Student: The target is a restriction endonuclease domain-containing protein from Planktothrix: MSLDYELRLETNFNSNNIYDILSNQFDLQPGEDQRLFNSGIIIGVSPEKPATQYLMLENYGFKPTIDVWFRLKHQDEKILGKQTLLNVSILLLSQISGDAVLLFNSEKTVLQRISGVLIFNQKPETWQDSELSQVELNYHVKPLKSPLLGDPSPKIAIQPAIYSRLQALAISQGKSLKQLTNDVLKAGLINE

The starting minibinder is: DDDDSEAGPGQLEKINRDRDERVKRIIKRRYGGLEEFYDEAYKSGLIDEETYEAFRIMIDFANS

The predicted pose of the binder on its target:
Amino acid sequence: MSLDYELRLETNFNSNNIYDILSNQFDLQPGEDQRLFNSGIIIGVSPEKPATQYLMLENYGFKPTIDVWFRLKHQDEKILGKQTLLNVSILLLSQISGDAVLLFNSEKTVLQRISGVLIFNQKPETWQDSELSQVELNYHVKPLKSPLLGDPSPKIAIQPAIYSRLQALAISQGKSLKQLTNDVLKAGLINE
Amino acid sequence: DDDDSEAGPGQLEKINRDRDERVKRIIKRRYGGLEEFYDEAYKSGLIDEETYEAFRIMIDFANS
Repeated sequence: MSLDYELRLETNFNSNNIYDILSNQFDLQPGEDQRLFNSGIIIGVSPEKPATQYLMLENYGFKPTIDVWFRLKHQDEKILGKQTLLNVSILLLSQISGDAVLLFNSEKTVLQRISGVLIFNQKPETWQDSELSQVELNYHVKPLKSPLLGDPSPKIAIQPAIYSRLQALAISQGKSLKQLTNDVLKAGLINE
Repeated sequence: DDDDSEAGPGQLEKINRDRDERVKRIIKRRYGGLEEFYDEAYKSGLIDEETYEAFRIMIDFANS
């Protein structure tokens, strides 16, 4: 129904800084309330809300400070809208070094940059390979999880001291933390 | 165009409400509701006591 995207960014820039970057770099018409647009897309910039910060921290591992949101206007203008979405996202990622995620309708992962590694989601594909070939950042194309989509997997909290010990054991054994943790839990479940 | 139906001032407010409601539905599905969510955020240190108390006041008012 709605074609909304959200680029959620961790940055020291405030929303006015982001708006100024976009208004100076793109042929977009200014509107009120930090809005920019063309015939294919409406763009807005807001400080990120606390509820969403926590949601992103739990599911993507970072705490965004800025929400750059997009609404595609119309199906016939969808090509211009999607191209503008890509170009805006890449410009901001080129000028901001923090972690980021681009979501479709708040829940489907389109791309992410965590610890400097930019990945475009292969499933689903938002842009064709020919469109991505113009991106001037180093990137990968791989399947990404959409952890906000559907019901959550069961989770438990562990003490920080236990986490640290698991991490140290994983390093010493040349295993991933996940592999070591599962090995320890399996061994514990077998013992009576 | 500044004034098309999805870009006008009234539609901007509707877009923001739609996005906020979508996040609220995600929170309800994953945490059981806003109260459980804010309790979790406070316990995990994401929000401070002043922010938590403000959310609690809002929740209590909405439930009254």

None of these binders has been made or tested, so every structure and binding effect here is a prediction.

What does Arg19Leu/Ile47Phe do?

Tutor: It is predicted to bind worse than the starting design, which stays the running best. Binder Arg19, in helix 1, forms a salt bridge with target Asp67 and rests on Trp69; loop residue Ile47 has no stable contact. Leucine cannot supply that charge, a plausible cost, but the variant's placement is too uncertain to read new contacts.

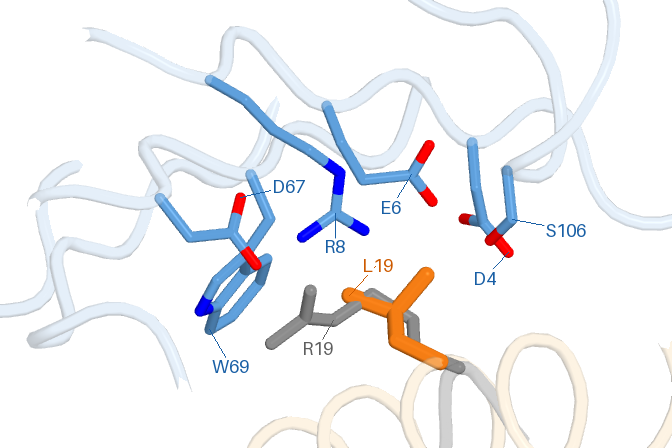
Arg19Leu near target Asp67 and Trp69, with the old side chain gray, the new one orange and target residues blue. In every panel, a dashed line is a polar contact in that particular model; a bond that most other predictions lack is treated as absent in the text.

Student: What about Gly8Ser/Asn16His/Leu46Ala?

Tutor: This is expected to help, and becomes the running best. In helix 1, His16 lies against target Trp69, which Asn16 only grazed, so ring-to-ring packing may contribute. In the loops, Ala46 still meets target Tyr54, and Ser8 makes no lasting contact. The binder also shifts, so no single replacement can take the credit.

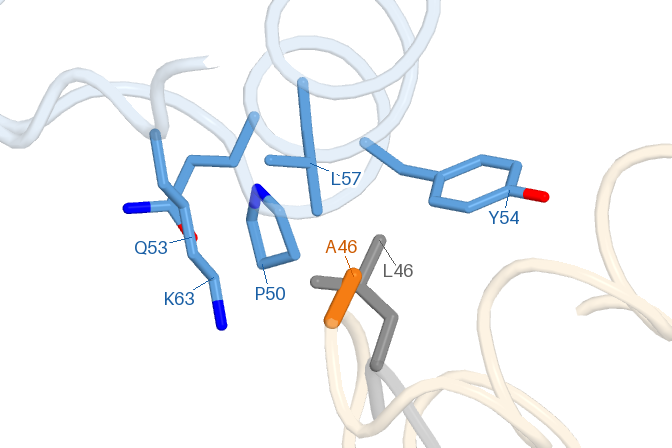
Leu46Ala beside target Tyr54.

Student: And Asp18Asn/Arg30His/Ile57Thr?

Tutor: The predicted effect is positive, so all three carry forward. Unlike Ile57, Thr57 in helix 3 nestles against target Pro50, Ala51 and Tyr54, and binder Ile27, Ala54 and Met58 gain packing as the pose moves. That may outweigh losses in helix 1: Asn18 gives up the salt bridge to target Arg71, and His30 loses hydrogen bonds to target Asn59 and Pro147, though it bonds to Leu148's backbone.

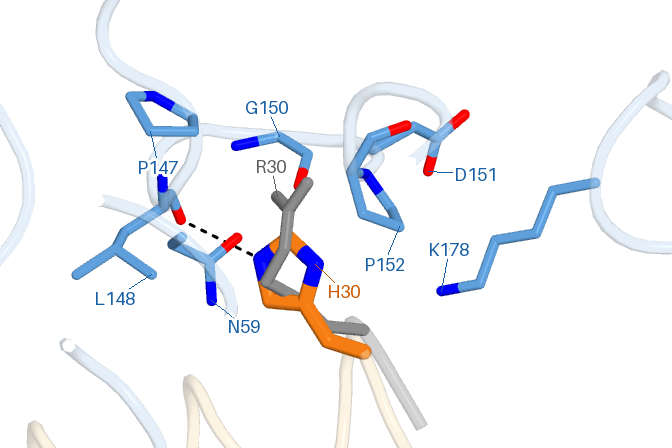
Arg30His among target Asn59, Pro147 and Leu148.

Student: How does Asn18Lys/His30Lys/Thr57Val fare at those same positions?

Tutor: It is computed to be strongly unfavorable. Lys18 hydrogen-bonds to target Ser2 but brings a positive charge near Arg71. Lys30 trades the backbone bond to target Leu148 for one to Pro147. Val57 loses threonine's packing, and binder Ala54 and Met58 lose contacts too. Repulsion and a loosened helix 3 could both matter.

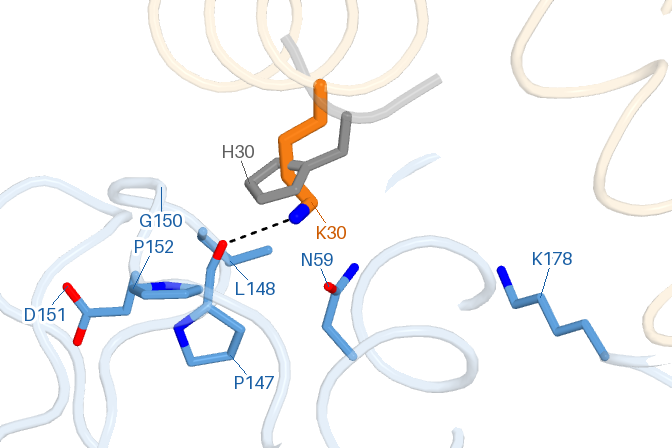
His30Lys near target Pro147 and Leu148.

Student: What happens with Ile15Val/Tyr31Gln/Ala54Lys?

Tutor: They are expected to hurt. In helix 1, Val15 still touches target Trp69 and Arg71, and Gln31 gains a hydrogen bond to target Glu58. In helix 3, Lys54 keeps alanine's contact with target Tyr54. The pose moves, but these contacts don't explain the decline.

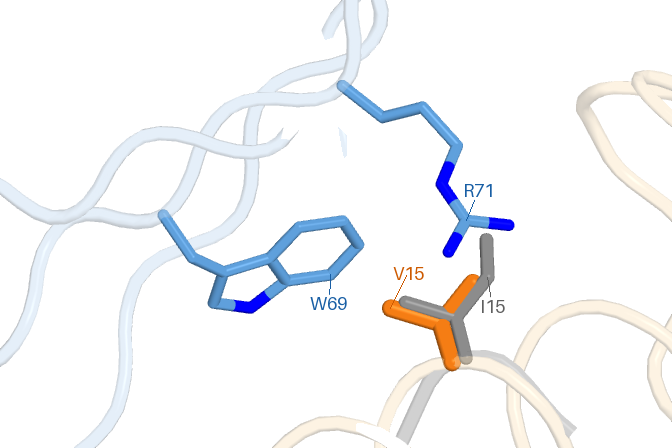
Ile15Val against target Trp69 and Arg71.

Student: And Ile15Phe/Arg29Lys/His30Gln?

Tutor: That variant is predicted to bind much worse. Binder Arg29, in helix 1, pairs with target Glu107 and hydrogen-bonds to Leu148's backbone. Lys29 does neither, suggesting that arginine's reach and branched tip matter beyond its charge. Phe15 keeps isoleucine's partners and adds target Asp4, while Gln30 moves its bond to target Pro147. Helix 3 also sheds packing, so the blame may be shared.

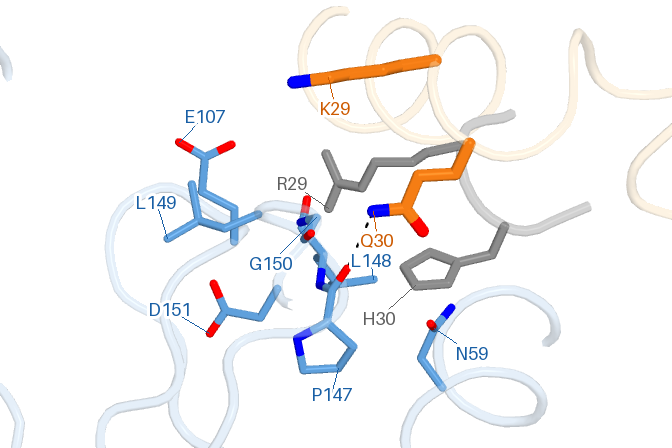
Arg29Lys and His30Gln near target Glu107, Pro147 and Leu148.

Student: What does Glu6Ser/Asp20Ser do?

Tutor: The predicted effect is about neutral, and the running best stands. In the binder's opening loop, Ser6 gains a backbone hydrogen bond to target Arg35 and touches target Phe37. In helix 1, Ser20 loses aspartate's salt bridge to target Lys49. Either these offset each other or neither matters much.

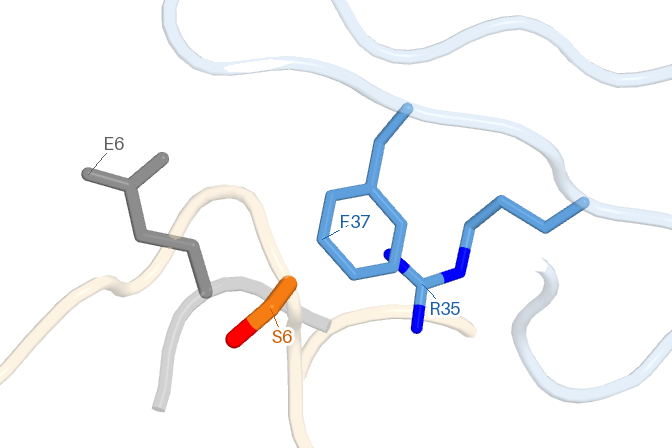
Glu6Ser near target Arg35 and Phe37, with the old binder overlaid on the new pose.

Student: How about Ile15Glu/Arg19Tyr/Ala41Val?

Tutor: The predicted effect is strongly negative. Glu15 gains a salt bridge to target Arg71, but both it and Tyr19 leave target Trp69. Tyr19 merely touches target Glu6, where arginine paired with both Glu6 and Asp67. In helix 2, Val41 reaches target Tyr54 and Glu58, while helix 3 loses packing. The gains apparently cannot repay those losses.

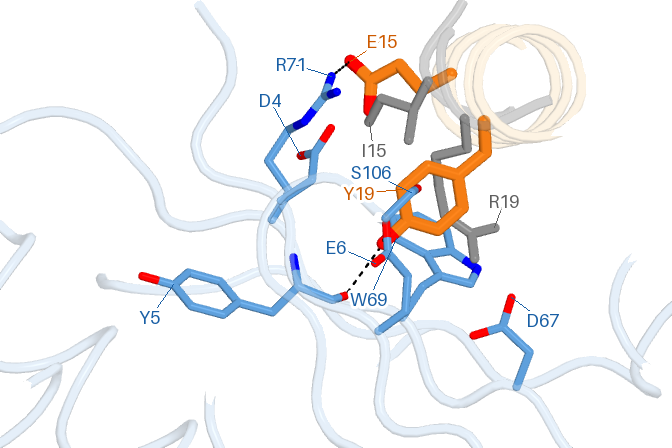
Ile15Glu and Arg19Tyr near target Glu6, Asp67, Trp69 and Arg71.

Student: And Arg19Gln/Glu36Asp/Ala41Leu?

Tutor: This is computed to be unfavorable. Gln19 stays on target Trp69 but, being neutral, forms no salt bridges with target Glu6 and Asp67. Binder positions 36 and 41, in helix 2, make no stable contact before or after, so the missing charge is the likeliest cause.

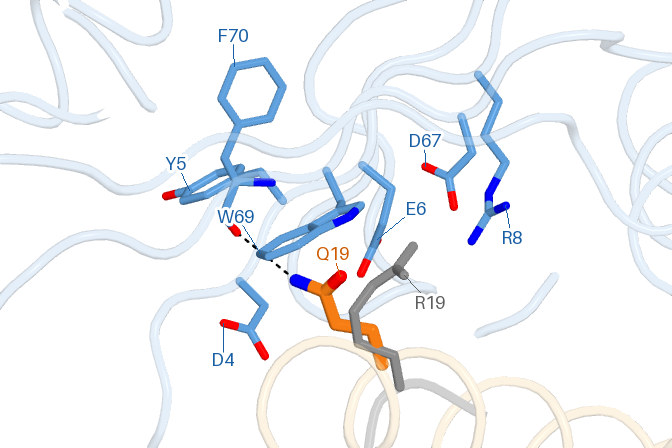
Arg19Gln near target Glu6, Asp67 and Trp69.

Student: What comes of Arg29Leu/Phe37Tyr/Phe61Ile?

Tutor: They are expected to hurt substantially. Leu29 touches target Pro152 but cannot make arginine's polar links to Glu107 and Leu148. In helix 3, Ile61 keeps target Ala51 but loses Lys49. Binder Tyr37, like the phenylalanine, has no firm hold on the target. As with the lysine variant, losing Arg29 probably contributes.

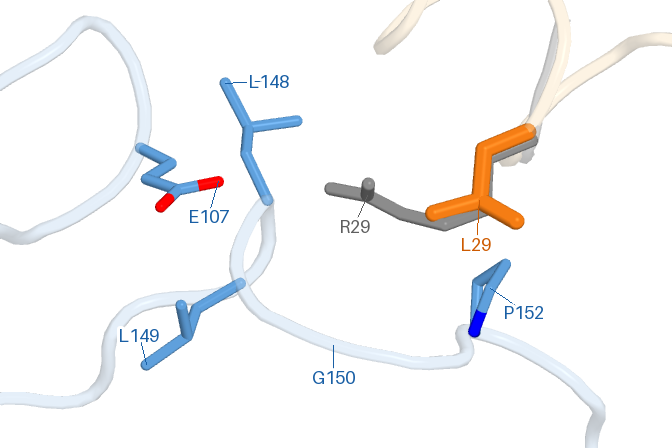
Arg29Leu near target Glu107, Leu148 and Pro152.

Student: What about Asn18Tyr/Ala54Phe/Thr57Trp?

Tutor: The binder is predicted to bind far worse. Tyr18 touches target Ser2, and Phe54 adds target Pro50 to its Tyr54 contact. Of threonine's partners, however, Trp57 keeps only target Ala51, and binder Met58 and Phe61 lose contacts. The added rings may be too bulky for helix 3 to sit closely.

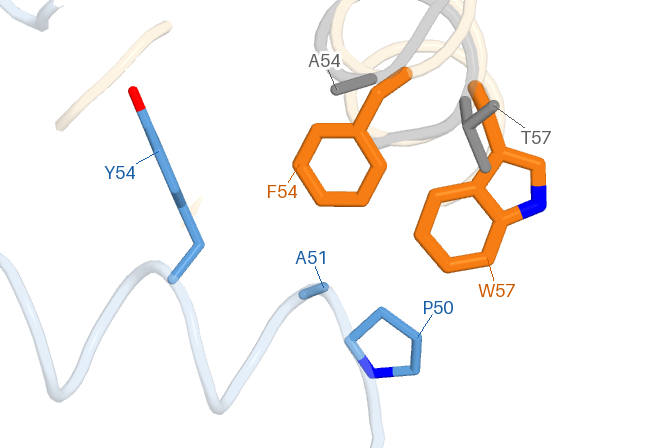
Ala54Phe and Thr57Trp at target Pro50, Ala51 and Tyr54, with the old binder overlaid on the new pose.

Student: And Leu34Lys/Glu40Gln?

Tutor: Predicted binding is essentially unchanged, so neither is kept. Binder position 34, in a loop, and position 40, in helix 2, have no lasting target contact either way, which probably explains why their charges can change.

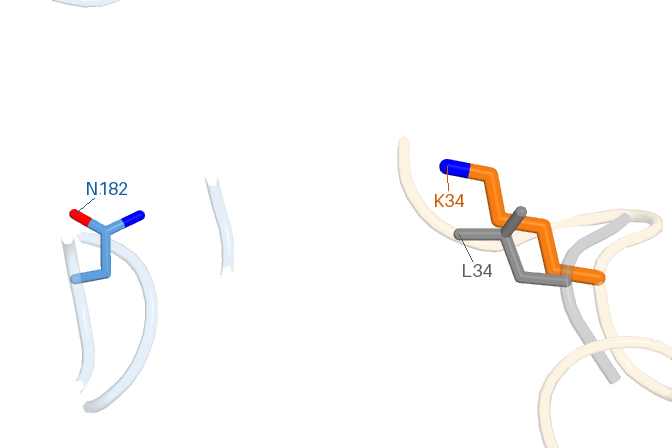
Leu34Lys with target Asn182.

Student: How does Leu12Tyr/Ala41Val fare?

Tutor: Its predicted effect is negative. In helix 1, Tyr12 extends leucine's contact with target Arg35 to Ile42 and Trp69, and Val41 again meets target Tyr54 and Glu58. Yet the binder shifts: its Arg19 loses target Glu6, its Ile26 leaves Leu55, and its Ala54 leaves Tyr54. The extra bulk may displace more useful contacts.

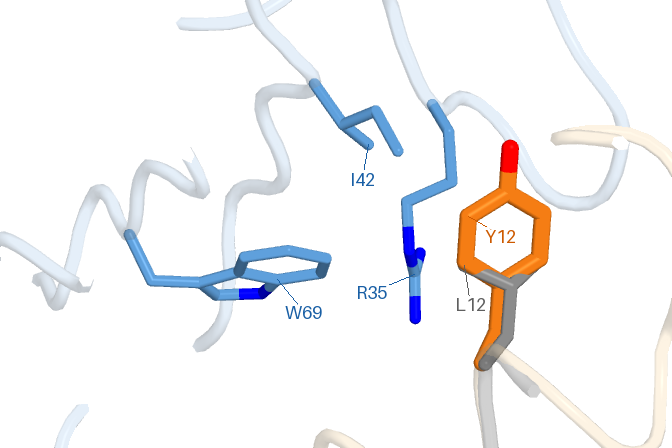
Leu12Tyr among target Arg35, Ile42 and Trp69.

Student: What does His30Arg/Phe37Ile do?

Tutor: It is computed to be favorable, and becomes the running best. Binder Arg30 recovers its hydrogen bonds to target Asn59 and Pro147's backbone, and lies along Leu148 and Pro152. In helix 2, Ile37 finds target Lys186, Leu189 and Ile190, a largely hydrophobic patch that suits it and that phenylalanine did not engage. The binder's opening loop gains polar contacts too. Either replacement could drive the gain, and the earlier improvement may have come despite His30.

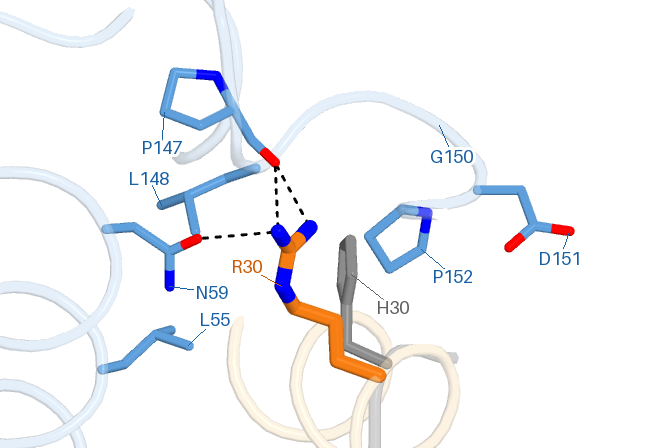
His30Arg among target Asn59, Pro147, Leu148 and Pro152.

Student: And Asn18Asp/Gly33Pro/Glu53Lys?

Tutor: They are expected to make little difference and are not kept. Asp18 restores the salt bridge to target Arg71, but binder Arg19 loses its bridge to target Glu6, perhaps cancelling the benefit. Loop residue Pro33 drops glycine's faint contact with target Lys186, and Lys53 in helix 3 only brushes target Tyr54, as glutamate did.

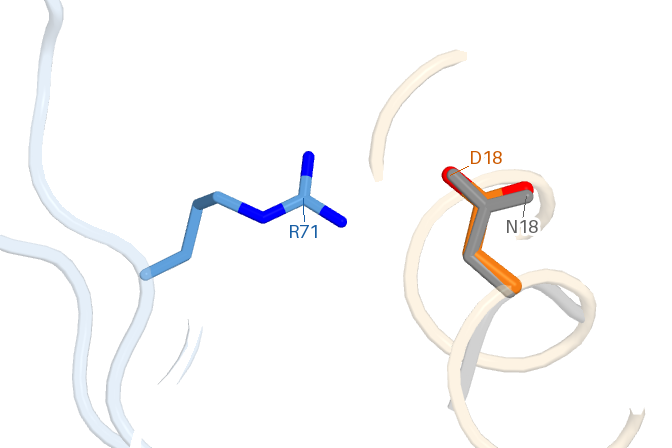
Asn18Asp beside target Arg71, with the old binder overlaid on the new pose.

Student: Which design is best overall?

Tutor: The one carrying Gly8Ser/Asn16His/Asp18Asn/Phe37Ile/Leu46Ala/Ile57Thr, with its original Arg30 restored. It is predicted to bind far better than the start, with a confidently modelled interface: DDDDSEASPGQLEKIHRNRDERVKRIIKRRYGGLEEIYDEAYKSGAIDEETYEAFRTMIDFANS

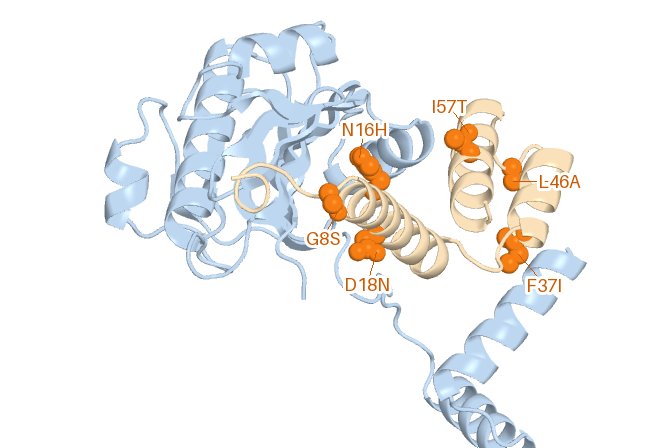
The final complex, with the target pale blue, the binder pale orange and side chains that differ from the start as orange spheres.

Student: So what does this target want from a binder?

Tutor: The predictions favor arginines along helix 1: Arg19 facing target Glu6 and Asp67, Arg29 reaching Glu107 and the Leu148 backbone, and probably Arg30 bonding to Asn59 and Pro147. Binder Arg22 also pairs with target Asp4, though it is never varied.

Around these, they favor close packing: binder Ile15 and His16 on target Trp69, Ile26 and Ile27 on Leu55, and Ile37 on Leu189 and Ile190. Helix 3 appears to suit small Ala54 and Thr57, with Met58 and Phe61 alongside, covering the target's Pro50, Ala51 and Tyr54 patch.

They disfavor replacing binder Arg19 or Arg29, putting positive charge beside target Arg71, and crowding binder positions 54 and 57 with large rings. Because the replacements come in groups, these preferences are inferences, and a new contact does not ensure better predicted binding when established ones are lost.